Recognition of YciN by a designed minibinder

Protein YciN from Escherichia coli O157:H7 posed a problem of mixed chemistry. The site combined an aromatic helix face, a largely nonpolar loop and a strand offering backbone hydrogen bonds, with charged side chains scattered among them. A partner had to cover the greasy surfaces while accommodating their polar neighbors.

The target sequence was: MNKETQPIDRETLLKEANKIIREHEDTLAGIEATGVTQRNGVLVFTGDYFLDEQGLPTAKSTAVFNMFKHLAHVLSEKYHLVD

The starting binder, 81 residues long, was: SSSDEEIIEELIEIAEEYREILKKYPVEVIEAGGFRIYRFFDPERGRDYLIMTMLDDPNVLFVVILEDDPGRRKAAIVFVN

Structure prediction before any mutation:
Amino acid sequence: MNKETQPIDRETLLKEANKIIREHEDTLAGIEATGVTQRNGVLVFTGDYFLDEQGLPTAKSTAVFNMFKHLAHVLSEKYHLVD
Amino acid sequence: SSSDEEIIEELIEIAEEYREILKKYPVEVIEAGGFRIYRFFDPERGRDYLIMTMLDDPNVLFVVILEDDPGRRKAAIVFVN
């Protein structure tokens, strides 16, 4: 966090995050970021998660992992969360 | 009744306790597809959790509450030190 960031509220931030999710063409259909908080200057997103019948990650779980990691990186460089 | 923010805070606490959890509780360890997966029961919270990390990036944790209830089936990505 070396750049000046802009304040953003939770609802607007989730809207921005979900806009990014919707712009991807792959297997992210049905994925939504439903919550966000901030920890040590880094945004933390949450959403639904899916495991197979053996409790192991699927392609969808892996896609959620990679997308939320990406959202944390990109959006933490632009914004800081305010109430 | 619980908000997503309360769920996220719980997942962050689990992630920050990660190294102590591995020493404190019985933990099932699974390795699959370049991931290492830890499953455990936390008796203080009364829940089952899953922590998943990439073998080549172990400071990024995917933390999940293991429940069938759709409203409580949540995950978060947490960066730890």
């Amino acid at each position: 966090m070396n750049k000046e960031t802009q304040p953003i509220d939770r609802e607007t931030l989730l809207k921005e995050a979900n806009k990014i999710i919707r712009e991807h063409e792959d297997t992210l259909a049905g994925i939504e970021a439903t919550g966000v908080t901030q920890r040590n200057g880094v945004l933390v997103f949450t959403g639904d998660y899916f495991l197979d019948e053996q409790g192991l990650p699927t392609a969808k779980s892996t896609a959620v992992f990679n997308m939320f990691k990406h959202l944390a990186h990109v959006l933490s460089e632009k914004y800081h969360l305010v109430d | 009744s619980s908000s997503d923010e309360e769920i996220i805070e719980e997942l962050i606490e689990i992630a920050e306790e990660y190294r102590e959890i591995l020493k404190k509780y019985p933990v099932e360890v699974i390795e699959a597809g370049g991931f290492r997966i830890y499953r455990f029961f936390d008796p203080e919270r009364g829940r089952d959790y899953l922590i998943m990390t990439m073998l080549d990036d172990p400071n990024v944790l995917f933390v999940v509450i293991l429940e069938d209830d759709p409203g409580r089936r949540k995950a978060a990505i947490v960066f730890v030190n």

All structures and binding effects described here were computed rather than measured. The binder laid its first helix across the target's strands and its sheet against the target's loop and helix. In each round, a script applied edits to the best design so far, called the baseline.

In the first round, the predicted grip of the E5D, V64I and F79L variant probably loosened. Shortening the binder's helical Glu5 cost a salt bridge with target Arg10. In the binder's fifth strand, Leu79 kept target Val42 but no longer reached Ala72, while Ile64 still met target Tyr49. Reduced reach may have been responsible, and the starting design remained the baseline.

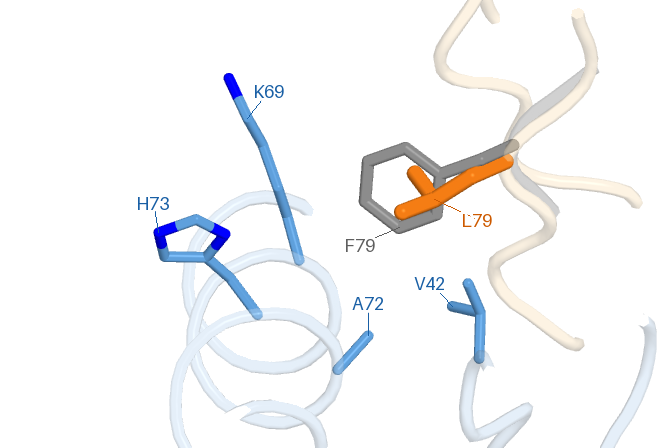
F79L is shown with the old side chain in gray, the new in orange, and target Val42, Lys69, Ala72 and His73 in blue. Each close-up shows one of several predicted models, with close polar atoms joined by dashes; the text counts only contacts that most of the models share.

I8A with K74R was predicted to leave complex formation about unaffected, and was not kept. The binder's helical Ile8 had spread over target Gly35, Val36, Thr37, Val44 and Thr46, a surface that alanine only grazed. Binder position 74 lost its bonds to target Thr34 and Asp48. A new salt bridge from binder Arg72 to Asp48 may have partly compensated.

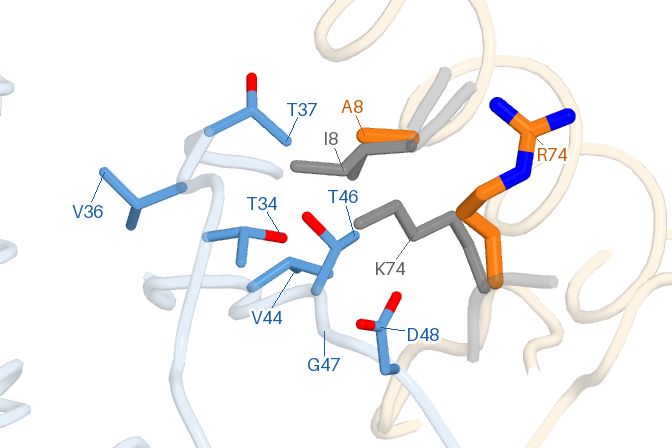
I8A and K74R are shown with target Thr34, Thr37, Val44, Thr46 and Asp48.

Next came M54R and G71S, which raised the modelled affinity and were carried forward. Both lay in binder loops. Arg54 rested against target Phe65 as methionine had, and position 71 made no lasting contact before or after. Binder Lys74 even lost its salt bridge with target Asp48, so the contacts did not explain the gain.

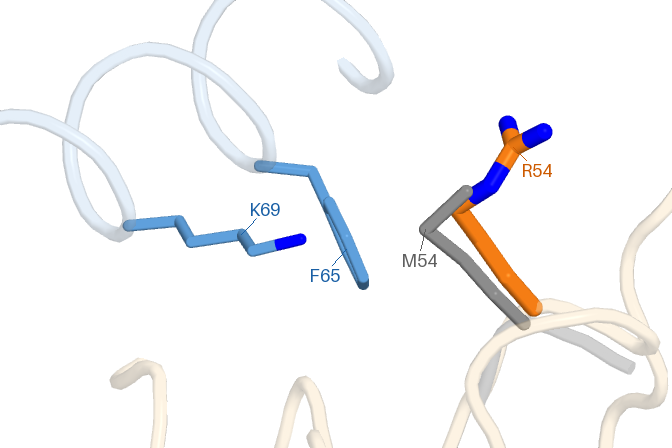
M54R is shown beside target Phe65 and Lys69.

Computation placed I12L, M52F and I77L about level with the baseline, which stood. Leu12 in the binder's helix added contact with target Thr37, and Phe52 in its third strand reached target Tyr49 as well as Pro57. Binder Leu77, however, gave up target Phe68. Gains and losses in nonpolar packing may have cancelled.

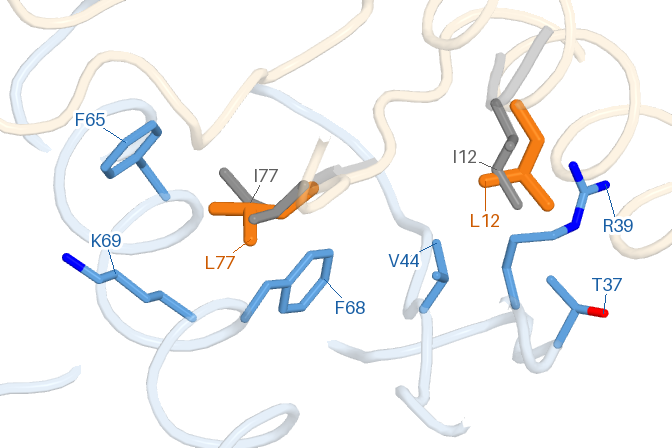
I77L and I12L are shown with target Thr37, Arg39, Val44, Phe65, Phe68 and Lys69.

As a result of E9S and V60D, much predicted affinity was lost, and both were discarded. Ser9 in the binder's helix lacked glutamate's hydrogen bond to target Thr37. Asp60, in its fourth strand, gained a salt bridge with target Lys69, against which valine had simply packed. That pairing may not have repaid the cost of stripping water from a carboxylate, especially with binder Arg54 now close to the same lysine.

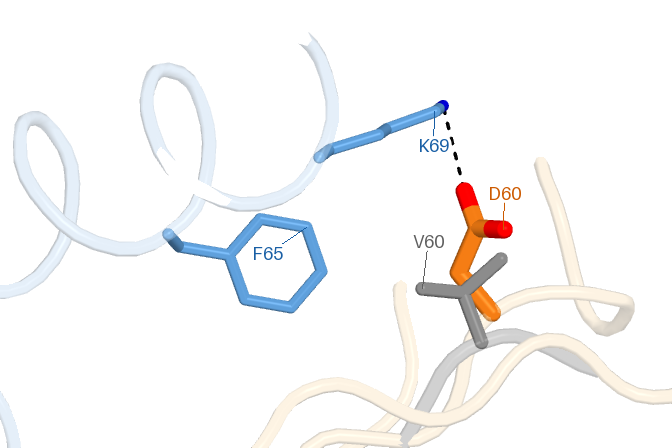
V60D is shown beside target Phe65 and Lys69.

Upon E5I, F62L and K74Q, the complex was predicted to form far less readily. Phe62, in the binder's fourth strand, had touched target Tyr49, Val64 and Phe65, and leucine lost Val64. The other edits removed a salt bridge to target Arg10 and a hydrogen bond to target Thr34. The ring plausibly suited its aromatic surroundings, but its share could not be separated. None was kept.

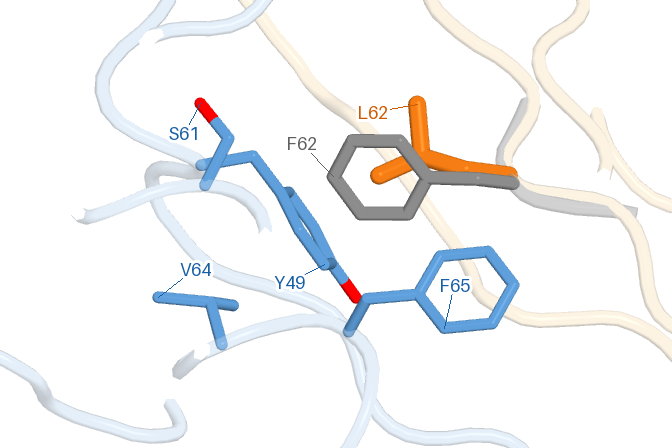
F62L is shown among target Tyr49, Ser61, Val64 and Phe65.

The modelled grip of the I8L and R54F variant loosened, leaving the baseline in place. Binder Leu8 retained most of isoleucine's partners but missed target Val44. Phe54 lay against target Phe65 as arginine had, while binder Phe35 lost that ring. An extra aromatic group may thus have rearranged the packing without improving it.

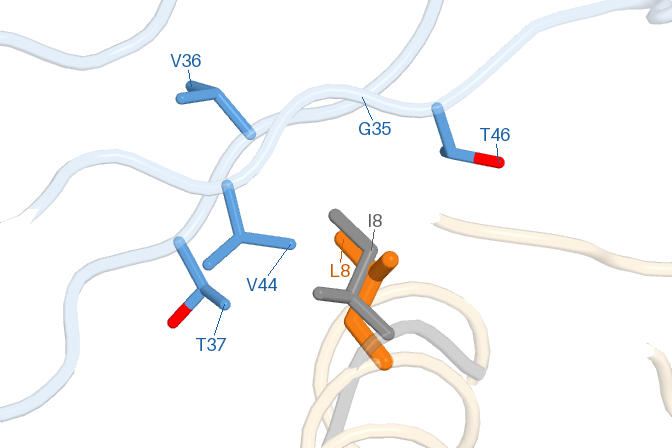
I8L is shown against target Gly35, Val36, Thr37, Val44 and Thr46.

E9W with F62I was expected to disfavor complex formation strongly, and was dropped. Binder Trp9 traded the hydrogen bond to target Thr37 for packing along Thr37, Gln38 and Arg39. Binder Ile62, like leucine before it, fell short of target Val64. Both aliphatic replacements of Phe62 had now accompanied large setbacks, but so had both replacements of Glu9, so either position could have mattered.

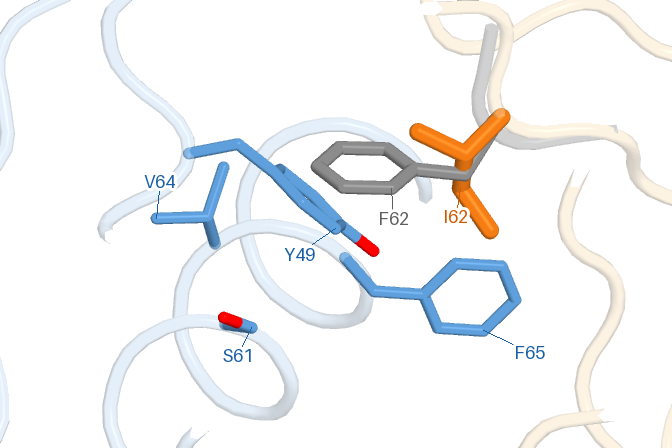
F62I is shown among target Tyr49, Ser61, Val64 and Phe65.

The ninth round introduced R39Q and L66M, which lowered the computed affinity and were set aside. Met66, in a binder loop, made fuller contact with target Leu51 than leucine had. However, Gln39 in the binder's second strand lost arginine's hydrogen bond to the backbone of target Gln54, and binder Ile65 lost its backbone hydrogen bond to target Tyr49. These polar losses perhaps outweighed the added packing.

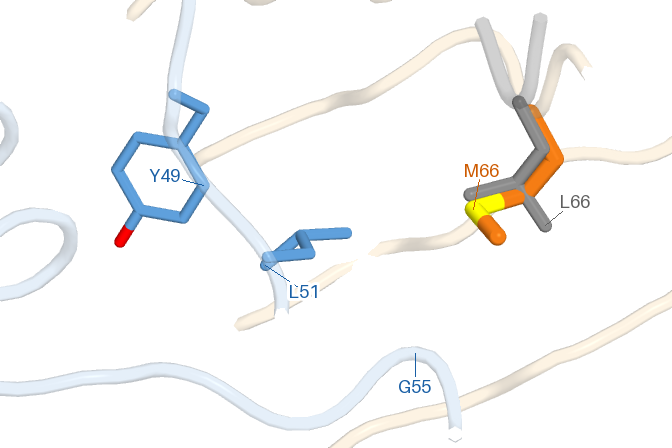
L66M is shown near target Tyr49, Leu51 and Gly55.

The prediction for A15S, M52L and E67R fell below the baseline, which was retained. Binder Met52 had leaned on target Pro57, which leucine merely brushed, and loop position 67 lost its backbone hydrogen bond to target Tyr49. Helical position 15 had no persistent partner in either form. A poorer fit along the target's loop was a plausible cause.

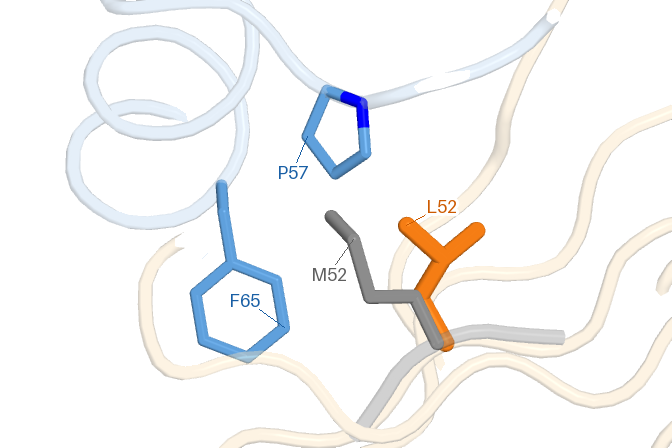
M52L is shown with target Pro57 and Phe65.

With E16S, D57Q and R73F, a great deal of predicted affinity was lost. Each edit removed a salt bridge: binder Glu16 with target Arg39, binder Asp57 with target Lys69, and binder Arg73 with target Asp48. Gln57 still hydrogen-bonded to Lys69, and Phe73 found target Leu51, Glu53 and Gly55, but the binder shifted on the target. The charge pairs may together have fixed its orientation, and the baseline kept them.

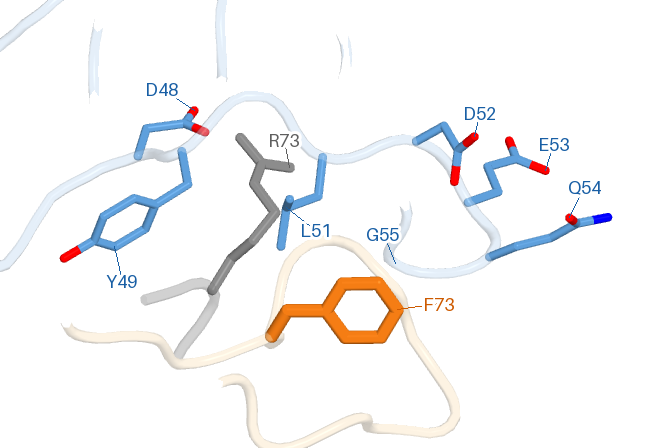
R73F is shown along the target loop, including Asp48, Tyr49, Leu51, Glu53 and Gly55.

Upon I30L and V64L, the modelled complex formed more readily, and this variant became the baseline. In the binder's fourth strand, Leu64 reached target Leu51 while keeping valine's contact with Tyr49. Leu30, in its first strand, largely withdrew from target Leu56, while binder Ala32 and Phe35 settled onto target Pro57. Leucine's reach at position 64, which isoleucine had not matched, may have helped, although neither edit was tested alone.

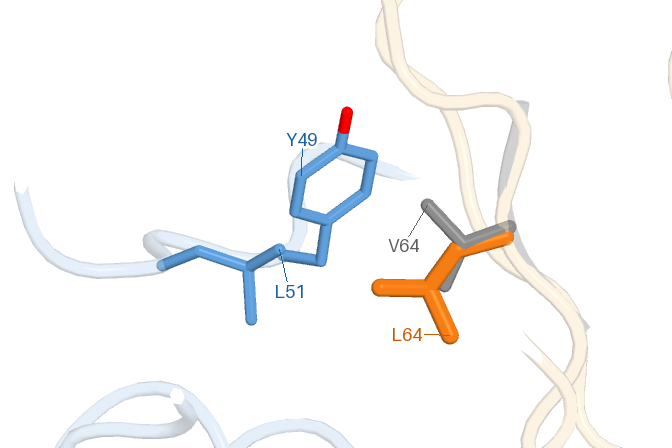
V64L is shown beside target Tyr49 and Leu51.

The predicted grip of the D57E and K74R variant neither tightened nor loosened appreciably, so the baseline stood. Glu57 preserved the binder loop's salt bridge with target Lys69. In the fifth strand, Arg74 exchanged lysine's contacts with target Thr34 and Gly47 for packing against Thr46. Both edits conserved charge, which may explain the tolerance.

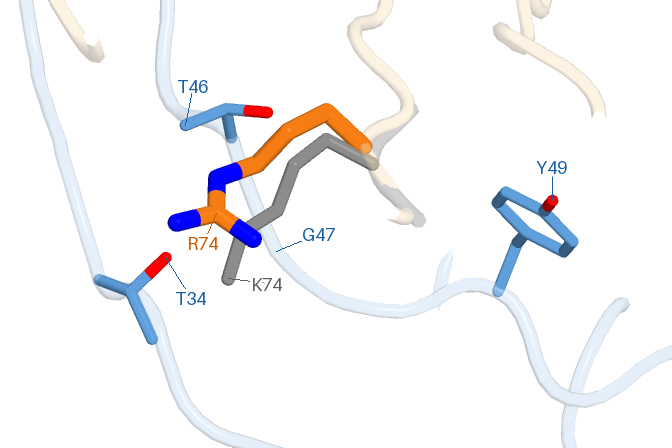
K74R is shown with target Thr34, Thr46, Gly47 and Tyr49.

L11H with A32V was computed to disfavor complex formation heavily, and was not adopted. In the binder's helix, His11 lost leucine's glancing contact with target Thr46, and Asp4 came away from target Thr34 and Thr46. In its first strand, Val32 lost alanine's contact with target Pro57. Such small direct contacts hardly explained so large a change, and the binder's own packing may have been disturbed.

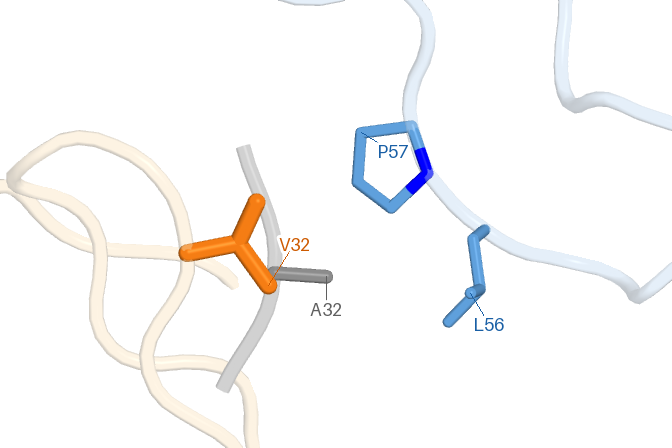
A32V is shown near target Leu56 and Pro57.

The next edits were I8L, D57E and I77V, which raised the expected affinity and entered the baseline. Binder Leu8 exchanged target Gly35 for Phe45, this time keeping Val44. Glu57 maintained the salt bridge to target Lys69, and the smaller Val77 retained target Phe65, Phe68 and Lys69. I8L had earlier appeared in a losing variant and D57E in a neutral one, so the gain could have reflected I77V, the combination or the altered baseline.

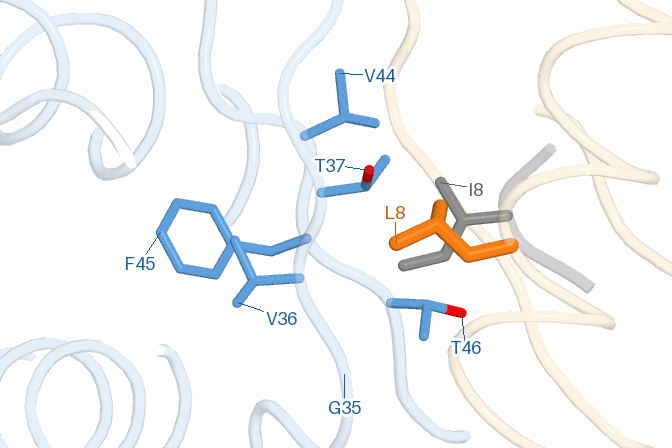
I8L is shown against target Gly35, Val36, Thr37, Val44, Phe45 and Thr46.

Computation put A32F and L50V roughly level with the baseline, and they were not retained. Binder Phe32 covered target Leu56 as well as Pro57, whereas Val50, in the third strand, lost leucine's faint contacts with target Leu51 and Gly55. Position 32 apparently had room for a ring, so size alone was unlikely to explain the earlier result with valine.

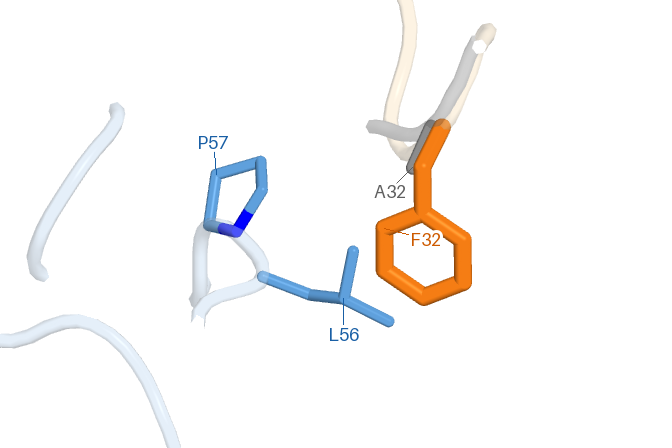
A32F is shown near target Leu56 and Pro57.

The best design came from the fifteenth round and was predicted to bind far better than the start. It carried I8L, I30L, M54R, D57E, V64L, G71S and I77V.

Its sequence was: SSSDEEILEELIEIAEEYREILKKYPVEVLEAGGFRIYRFFDPERGRDYLIMTRLDEPNVLFVLILEDDPSRRKAAVVFVN

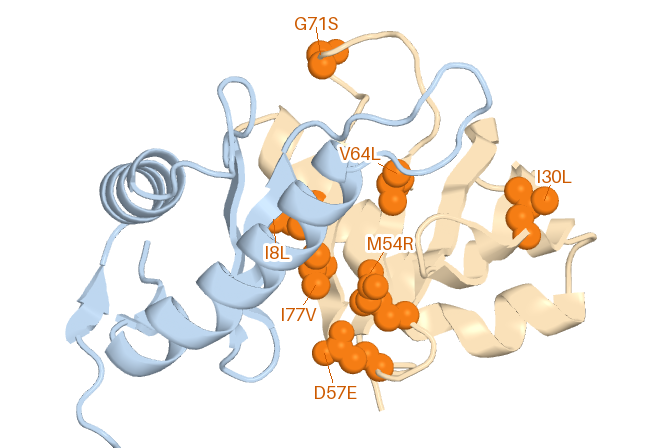
The final complex is shown with the target in pale blue, the binder in pale orange and the side chains that differ from the start as orange spheres.

The predictions favored a binder with a well-fitted nonpolar center. This meant an aromatic ring at binder position 62 against target Val64 and Phe65, leucine at 64 spanning target Tyr49 and Leu51, and a compact valine at 77 with phenylalanine at 79 along the target's helix. Binder Phe35, Ile37 and Met52 covered target Pro57, while aliphatic residues at binder positions 8 and 12 lay on the target's strands and tolerated some variation.

Around that center, the favored design kept backbone hydrogen bonds from binder Ala75 to target Thr46 and Gly47, and from binder Ile65 and Glu67 to target Tyr49. Acidic side chains at binder positions 5, 9, 16 and 57 faced target Arg10, Arg39 and Lys69, and binder Arg73 paired with target Asp48. The predictions argued against aliphatic replacements for binder Phe62, loss of Glu9, a carboxylate at 60, L11H combined with A32V, and removal of several salt bridges at once. Because every round combined edits, these preferences for individual positions remained inferences.